Mutational analysis of a minibinder against the SpvB catalytic domain

A phenylalanine projecting from a helix, beside a set of largely hydrophobic strands, marked the site studied on the mART core domain of SpvB, a mono(ADP-ribosyl)transferase from Salmonella choleraesuis. All structures and binding outcomes described here were computed, not measured.

Target sequence: PMMGGNSSRPKSKWAIVEESKQIQALRYYSAQGYSVINKYLRGDDYPETQAKETLLSRDYLSTNEPSDEEFKNAMSVYINDIAEGLSSLPETDHRVVYRGLKLDKPALSDVLKEYTTIGNIIIDKAFMSTSPDKAWINDTILNIYLEKGHKGRILGDVAHFKGEAEMLFPPNTKLKIESIVNCGSQDFASQLSKLRLSDDATAD

Starting binder sequence: MEEIKITEEQLKEILKEKDAQKIKEKLVKKFGKRLSEDGKKFILEEAKIVVDTAKENGMDPKDIPPFVIKLKKLN

Modelled complex:
Amino acid sequence: PMMGGNSSRPKSKWAIVEESKQIQALRYYSAQGYSVINKYLRGDDYPETQAKETLLSRDYLSTNEPSDEEFKNAMSVYINDIAEGLSSLPETDHRVVYRGLKLDKPALSDVLKEYTTIGNIIIDKAFMSTSPDKAWINDTILNIYLEKGHKGRILGDVAHFKGEAEMLFPPNTKLKIESIVNCGSQDFASQLSKLRLSDDATAD
Amino acid sequence: MEEIKITEEQLKEILKEKDAQKIKEKLVKKFGKRLSEDGKKFILEEAKIVVDTAKENGMDPKDIPPFVIKLKKLN
Repeated sequence: PMMGGNSSRPKSKWAIVEESKQIQALRYYSAQGYSVINKYLRGDDYPETQAKETLLSRDYLSTNEPSDEEFKNAMSVYINDIAEGLSSLPETDHRVVYRGLKLDKPALSDVLKEYTTIGNIIIDKAFMSTSPDKAWINDTILNIYLEKGHKGRILGDVAHFKGEAEMLFPPNTKLKIESIVNCGSQDFASQLSKLRLSDDATAD
Repeated sequence: MEEIKITEEQLKEILKEKDAQKIKEKLVKKFGKRLSEDGKKFILEEAKIVVDTAKENGMDPKDIPPFVIKLKKLN
């Protein structure tokens, strides 16, 4: 956030403008809020106490005992502010971004359930974090192809973790499966175990 | 059968190679007394898929994850 306390500085050619509530919401999302907000949006179990504390501290709730409706409305307003903050950032001309999914080895079947049908449309209900240039180390890499006018935004100075070139997408990004390539060392090893051996297969 | 089993660590070491023929050669050398010609062909074809996909993603073959999924973002 901007340094609001340095009134003795000469005014720079960059107008000092207090950040909007929307940019403030996006900053907080990047620093602390992303896990809770994204779990909430996906319908996953999420730490409700932490969510309430966030809404109180960020002035989206005025009571620590909100009704279910008050809580839901406050979350909706907060999420909308994050999304509006995101949309206010400059557009980018990137055409490919990457996202790693951490799917445990037992969860590889879940990947095959969701991503097995080429042509299917998947909707990410949460804010979707990607990178234009980061290497992936998880069990699945999503290569996401973007058309001109996409809503992804490079977080830049808003990002809490400045060393990462993060491009963030607003909720409800729609993705069409174009191809699935199985490159896994586990699959490769499994296929090797099925190979027919012969006495004359030696390379000697 | 259980003799052809390769550990994930052994495979990752071999997949440090960036060339499919060299990967095939290392695997054949490790299992060469036990592999048929069909087995050698399979190894080369799979190594090509891994190497090509890794190159497309700017990664070494040892680092490519099990699945690479191409998606098109819809507006």

In the starting model, the helices of the 75-residue binder gathered around that phenylalanine, Phe188. The binder's C-terminal strand, residues 67–73, ran between two target strands and formed backbone hydrogen bonds with both. Below, residues numbered up to 75 belong to the binder, and all higher numbers to the target. Each step introduced mutations into the parent, the best design up to that point, and was judged against it.

Step 1. F67H and I69V altered the strand, where Phe67 had touched Leu108, Leu112, Thr140 and Asn182, and Ile69 had touched Tyr115, Thr140, Leu142 and Ile180. The variant outperformed the starting design in silico and became the parent. His67 hydrogen-bonded to Asp104 and Asn182, while Val69 settled against Leu142 and Ile177. Histidine may have suited these partly polar surroundings better than phenylalanine, although neither mutation was tested alone.

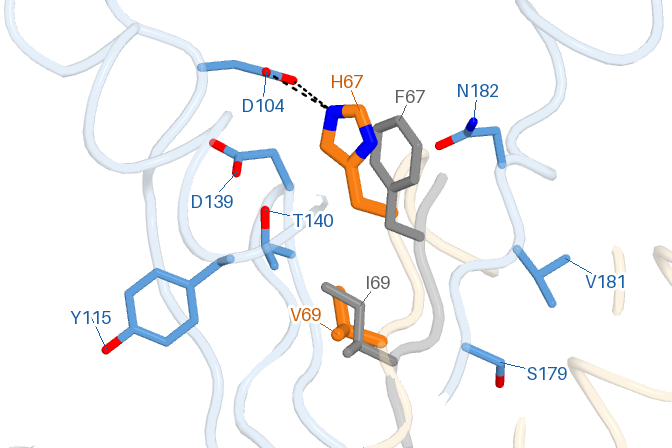
F67H and I69V, with old side chains in gray, new ones in orange, and target residues including Asp104, Thr140 and Asn182 in blue. Throughout, dashed lines are the polar contacts of just the one model drawn; the text counts only contacts that most of the models share.

Step 2. K33N, T53E and L71I were combined. Loop residue Lys33 had lacked a steady partner, Thr53 in the third helix had touched Cys183, and Leu71 in the strand had contacted Leu142, Leu175 and Ile177. The result was expected to be a stronger binder, and all three mutations were carried forward. Asn33 reached Ala201, Glu53 added Val181, and Ile71 added Ile144. Isoleucine favors strands and plausibly fitted this hydrophobic patch better, but its share of the gain was unresolved.

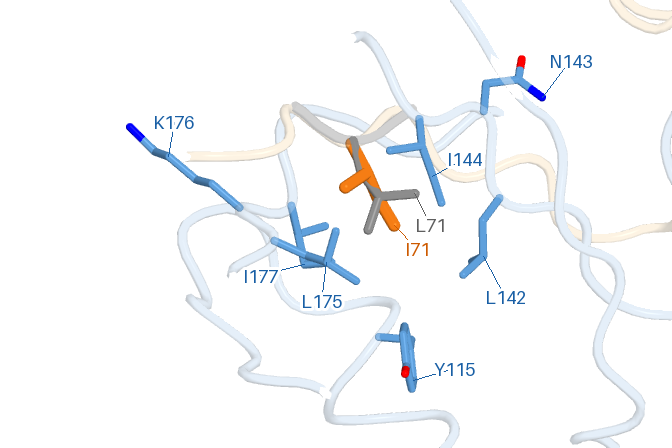
L71I among target residues Leu142, Ile144, Leu175 and Ile177.

Step 3. E46Y and K73Y replaced two charged residues. Glu46, in the third helix, had lain against Phe188 and Gln191, near the like-charged Asp187; Lys73, ending the strand, had contacted Leu146, His150, Phe169, Thr173 and Leu175. Predicted binding was essentially unchanged, and the parent was retained. Tyr46 touched Phe188, while Tyr73 lost Leu175 and hydrogen-bonded to the Lys151 backbone. Either both mutations mattered little, or a cost at position 73 offset the relief of charge repulsion.

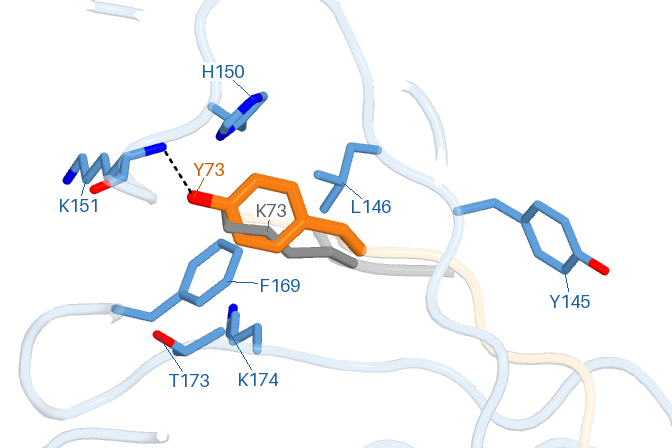
K73Y beside target residues His150, Lys151 and Phe169.

Step 4. L35M and N75W changed loop residue Leu35, which had rested on Leu197, and terminal Asn75, which had only grazed Lys174. This pair underperformed in silico and was dropped. Met35 scarcely reached Leu197, and Trp75 lay against Lys151. A large ring at the chain end may have been poor compensation for looser hydrophobic packing at position 35.

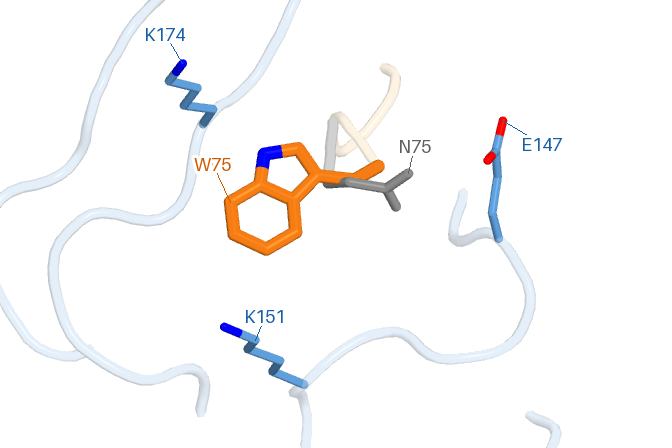
N75W near target residues Glu147, Lys151 and Lys174.

Step 5. E8Q and I49Y fell in the first and third helices. Glu8 had hydrogen-bonded to Ser185, and Ile49 had made marginal contact with Val181 and Cys183. A weaker binder was predicted, so neither was kept. Gln8 preserved the hydrogen bond and touched Gln186, and Tyr49 packed more fully against Val181 and Cys183. These local contacts did not explain the decline.

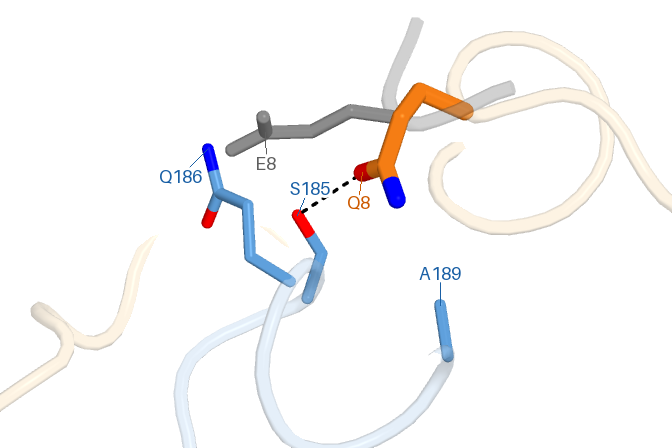
E8Q with target residues Ser185, Gln186 and Ala189.

Step 6. V69F enlarged the valine facing Leu142 and Ile177, while K73G removed the side chain lying along His150, Phe169 and their neighbors. The variant performed about as well as the parent in silico and was not adopted. Phe69 reached Leu112, Tyr115, Thr116, Thr140 and Ile180, whereas Gly73 kept only its backbone bond to Tyr145. Packing gained at one position may have balanced packing lost at the other.

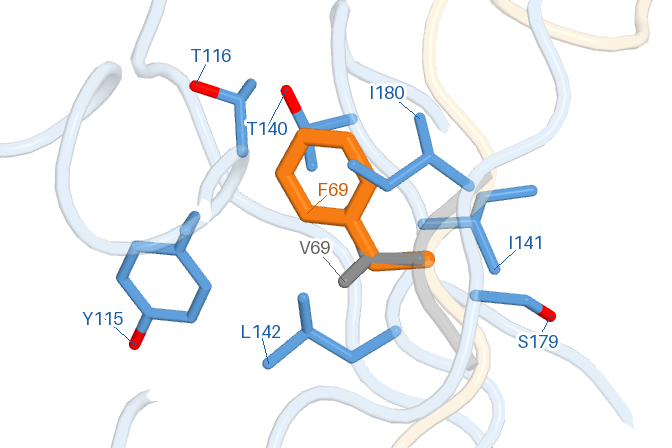
V69F among target residues Tyr115, Thr116, Leu142 and Ile180.

Step 7. V69I, K70R and I71A altered the middle of the strand. Val69 and Ile71 had shared Leu142 and Ile177, while Lys70, on the opposite face, had contacted Asn143, Tyr145 and Ser179. No clear change in binding was expected, and the parent stood. Ile69 added Tyr115, Thr140 and Ile180, Arg70 hydrogen-bonded to Tyr145, and the Ala71 side chain touched only Ile177. Backbone pairing survived, and the larger residue 69 possibly compensated for the smaller residue 71.

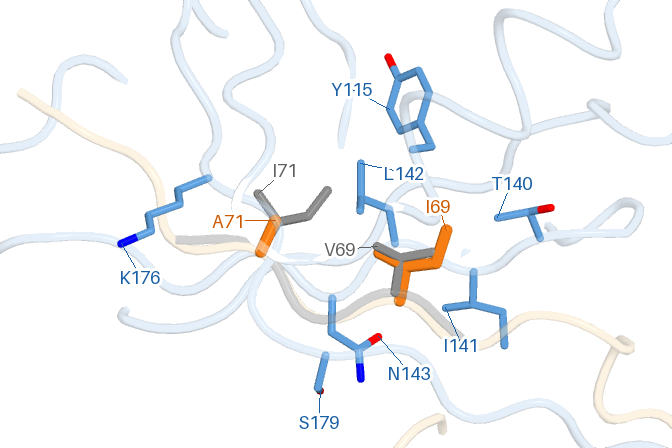
V69I and I71A with target residues Tyr115, Thr140 and Leu142.

Step 8. E46L removed the acid near Asp187 and Phe188, and V69H replaced the valine against Leu142 and Ile177. Together they were expected to give a weaker binder and were set aside. Leu46 contacted Phe188, Gln191 and Leu192; His69 hydrogen-bonded to the Tyr115 backbone and touched much the same residues as Phe69 had. Burying a polar ring beside Leu142 and Ile180 may have cost more than that bond returned, though Leu46 could also have contributed.

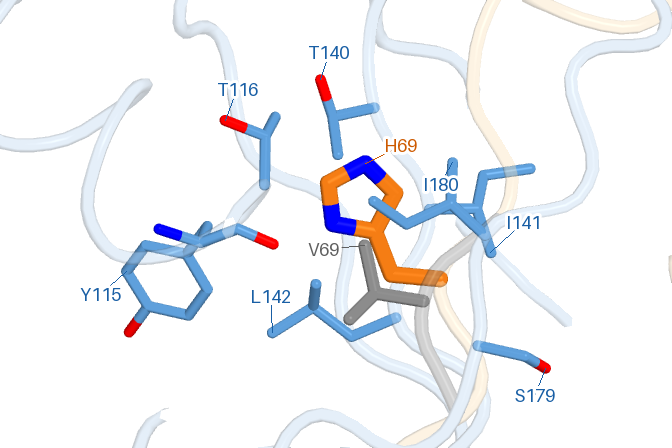
V69H near target residues Tyr115, Leu142 and Ile180.

Step 9. E46R reversed the charge next to Asp187, and I71Y replaced the isoleucine among Leu142, Ile144, Leu175 and Ile177. In silico, the variant underperformed the parent, which was kept. Arg46 formed a salt bridge with Asp187 and hydrogen bonds to Gln191 and the Asn182 backbone. Tyr71 extended to Ile122 and the Tyr115 backbone. The new contacts looked favorable, but a bulky, polar-tipped ring may have strained this aliphatic pocket.

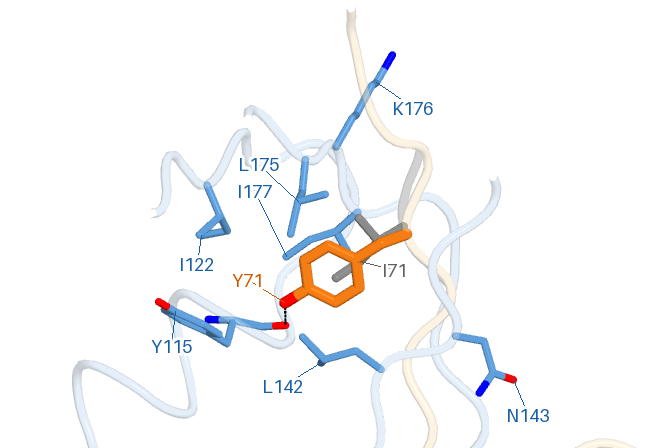
I71Y among target residues Tyr115, Ile122, Leu142 and Leu175.

Step 10. I4V, E46R and H67Q were made together. Ile4, in the N-terminal loop, had touched Leu195 and Leu197; Glu46 had neighbored Asp187; and His67 had contacted Thr140 and hydrogen-bonded to Asn182. The design was expected to be a slightly weaker binder and was not retained. Val4 added Leu192, Arg46 again paired with Asp187, and Gln67 hydrogen-bonded to Thr140 and Asn182. The small loss had no evident cause, but the salt bridge had again brought no net gain.

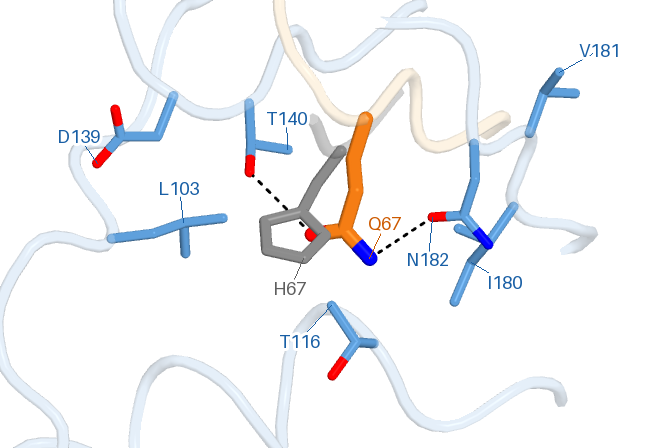
H67Q beside target residues Thr140, Ile180 and Asn182.

Step 11. V68F and K72Y placed aromatic residues in the strand. Val68 had paired with the Val181 backbone and touched Cys183, and Lys72 had formed a salt bridge with Glu147 and lain against Glu178. The variant underperformed by a wide margin in silico and was discarded. It could not be placed reliably on the target, so its contacts were unknown. Crowding at position 68 and loss of charge pairing at position 72 were both plausible causes.

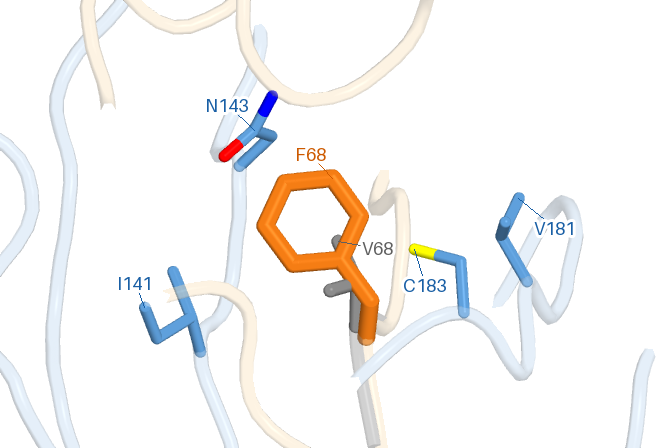
V68F with target residues Ile141, Asn143, Val181 and Cys183.

Step 12. I4T and H67N shortened Ile4, which had packed against Leu195 and Leu197, and His67, the partner of Thr140 and Asn182. The expected result was a weaker binder, leaving the parent in place. Thr4 kept only Leu197, and binder residues 1–3 lost contacts with Arg196 and Leu197. Asn67 hydrogen-bonded to Thr140 and Asn182, as glutamine had. A polar residue at position 4 may have loosened the N-terminal segment.

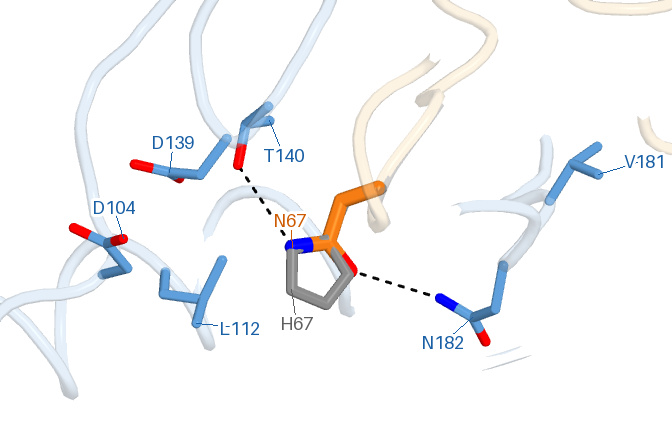
H67N near target residues Asp104, Thr140 and Asn182.

Step 13. E3K and E46Y replaced Glu3, which had rested on Arg196 from the N-terminal loop, and Glu46, beside Asp187, Phe188 and Gln191. This combination outperformed the parent in silico and succeeded it. Lys3 only brushed the target. Tyr46 packed against Cys183, Phe188 and Gln191 and hydrogen-bonded to Asp187 and the Asn182 backbone. Exchanging repulsion for hydrogen bonds and ring packing probably helped. However, Tyr46 had shown neither these bonds nor a net gain in step 3, so E3K may also have mattered.

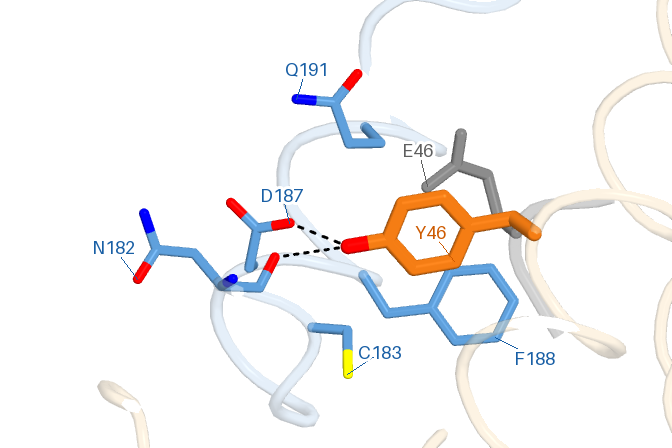
E46Y among target residues Asn182, Cys183, Asp187, Phe188 and Gln191.

Step 14. G39D and K73Y changed Gly39 of the third helix, barely within reach of Leu195, and Lys73, whose partners had included Phe169 and Leu175. The variant was expected to bind more weakly and was dropped. Asp39 lay against Leu195, and Tyr73 again traded Leu175 for a bond to the Lys151 backbone. A carboxylate beside leucine was a likely liability, although a cost from Tyr73 would also have fitted step 3.

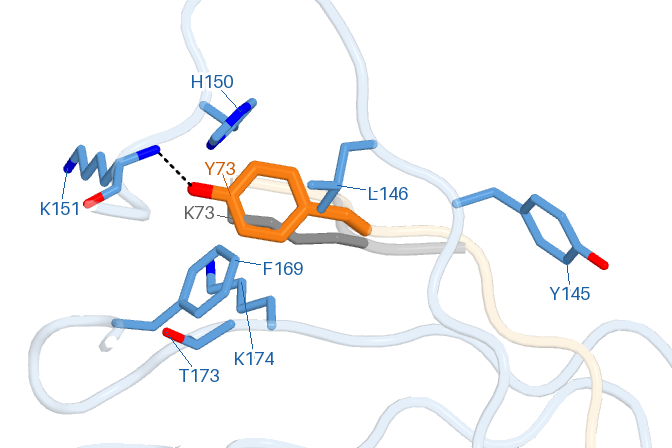
K73Y with target residues Leu146, Lys151, Phe169 and Thr173.

Step 15. E8Y, K70N and L74Y spanned the interface. Glu8 had hydrogen-bonded to Ser185, Lys70 had lain across Asn143, Tyr145 and Ser179, and Leu74, just beyond the strand, had touched Ile121, Lys174 and Lys176. A much weaker binder was predicted, and none was carried forward. No dependable binding arrangement emerged. Asparagine's low strand propensity may have disturbed backbone pairing, but the three effects could not be separated.

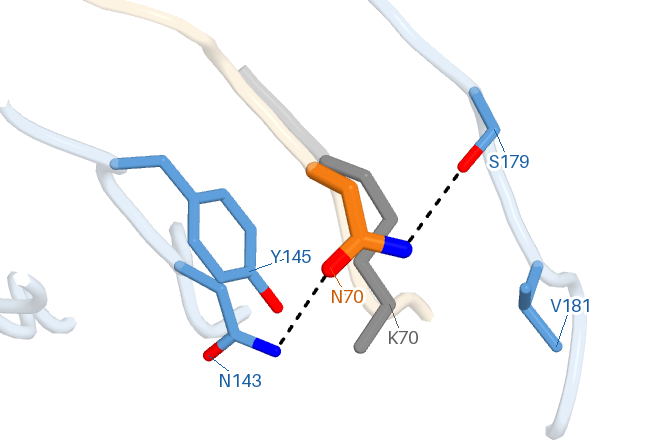
K70N beside target residues Asn143, Tyr145 and Ser179.

Step 16. I71A and K73E altered Ile71, in the pocket lined by Leu142 and Ile177, and Lys73, which had stretched along His150, Phe169 and Thr173. The pair underperformed severely in silico and was rejected. Both residues kept their backbone bonds, but Ala71 lost its side-chain packing and Glu73 retained only Leu146 and Leu175. Since Ala71 and Gly73 had each been tolerated alongside a larger residue 69, the loss may have reflected weakening both positions without compensation, or the added negative charge.

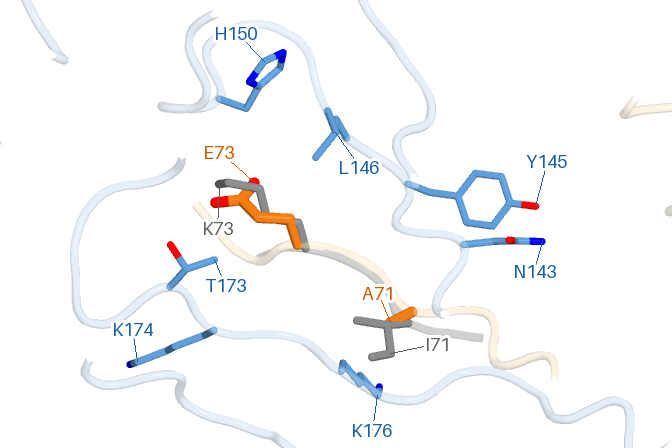
I71A and K73E with target residues Tyr145, Leu146, His150 and Thr173.

Step 17. R34S and P65I changed two loops. Arg34 had touched Leu197 and paired with the Ser198 backbone, while Pro65, just before the strand, had rested on Asp139 and Ile141. The variant underperformed in silico, and the parent remained. Ser34 hydrogen-bonded to Arg196 instead, Ile65 shifted to Cys183, and Ile4 lost Leu195 and Leu197. The decline may have come from this rearrangement or from losing proline's rigidity at the strand entrance.

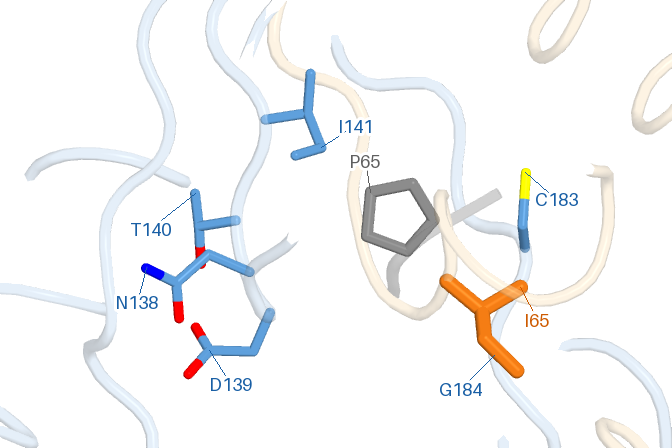
P65I near target residues Asp139, Ile141 and Cys183.

The best design overall came from step 13 and carried E3K, K33N, E46Y, T53E, F67H, I69V and L71I. It was expected to be a far stronger binder than the starting design, and its interface was predicted with confidence.

Final binder sequence: MEKIKITEEQLKEILKEKDAQKIKEKLVKKFGNRLSEDGKKFILEYAKIVVDEAKENGMDPKDIPPHVVKIKKLN

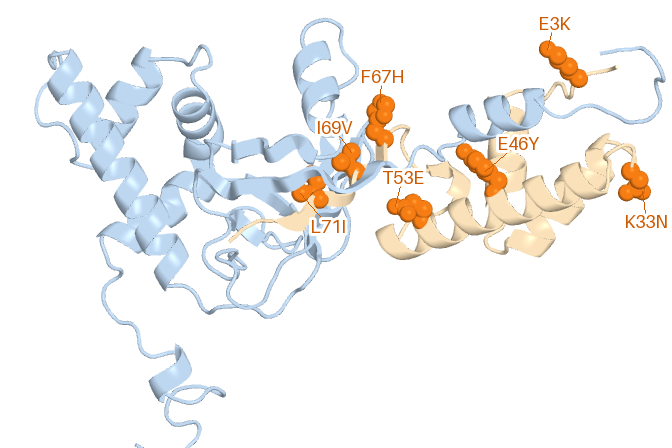
The final complex, with the target in pale blue, the binder in pale orange, and side chains differing from the start as orange spheres.

Taken together, the predictions favored a binder strand paired on both sides, with target residues 139–145 and 174–181. The preferred side chains were histidine at the partly polar position 67, valine at 68 and 69, and isoleucine in the aliphatic pocket at 71. Lysines at 70 and 73 supplied long chains for packing, and Lys72 paired with the target's Glu147. Larger hydrophobic residues at 69 were tolerated. Around the target's Phe188, Leu192, Leu195 and Leu197, the models favored hydrophobic cover from binder Ile4, Leu11, Leu27, Leu35, Phe42 and Ile43, with Tyr46 offering a ring to Phe188 and a hydrogen bond to Asp187.

Because mutations were always combined, the features to avoid remained inferences. They included polar residues at 4 and 69, acids at 39 and 73, tyrosine or an uncompensated alanine at 71, and replacement of Arg34 and Pro65. All of the largest predicted losses involved mutations in the binder's strand, whose pairing and side-chain fit appeared the most important features to preserve.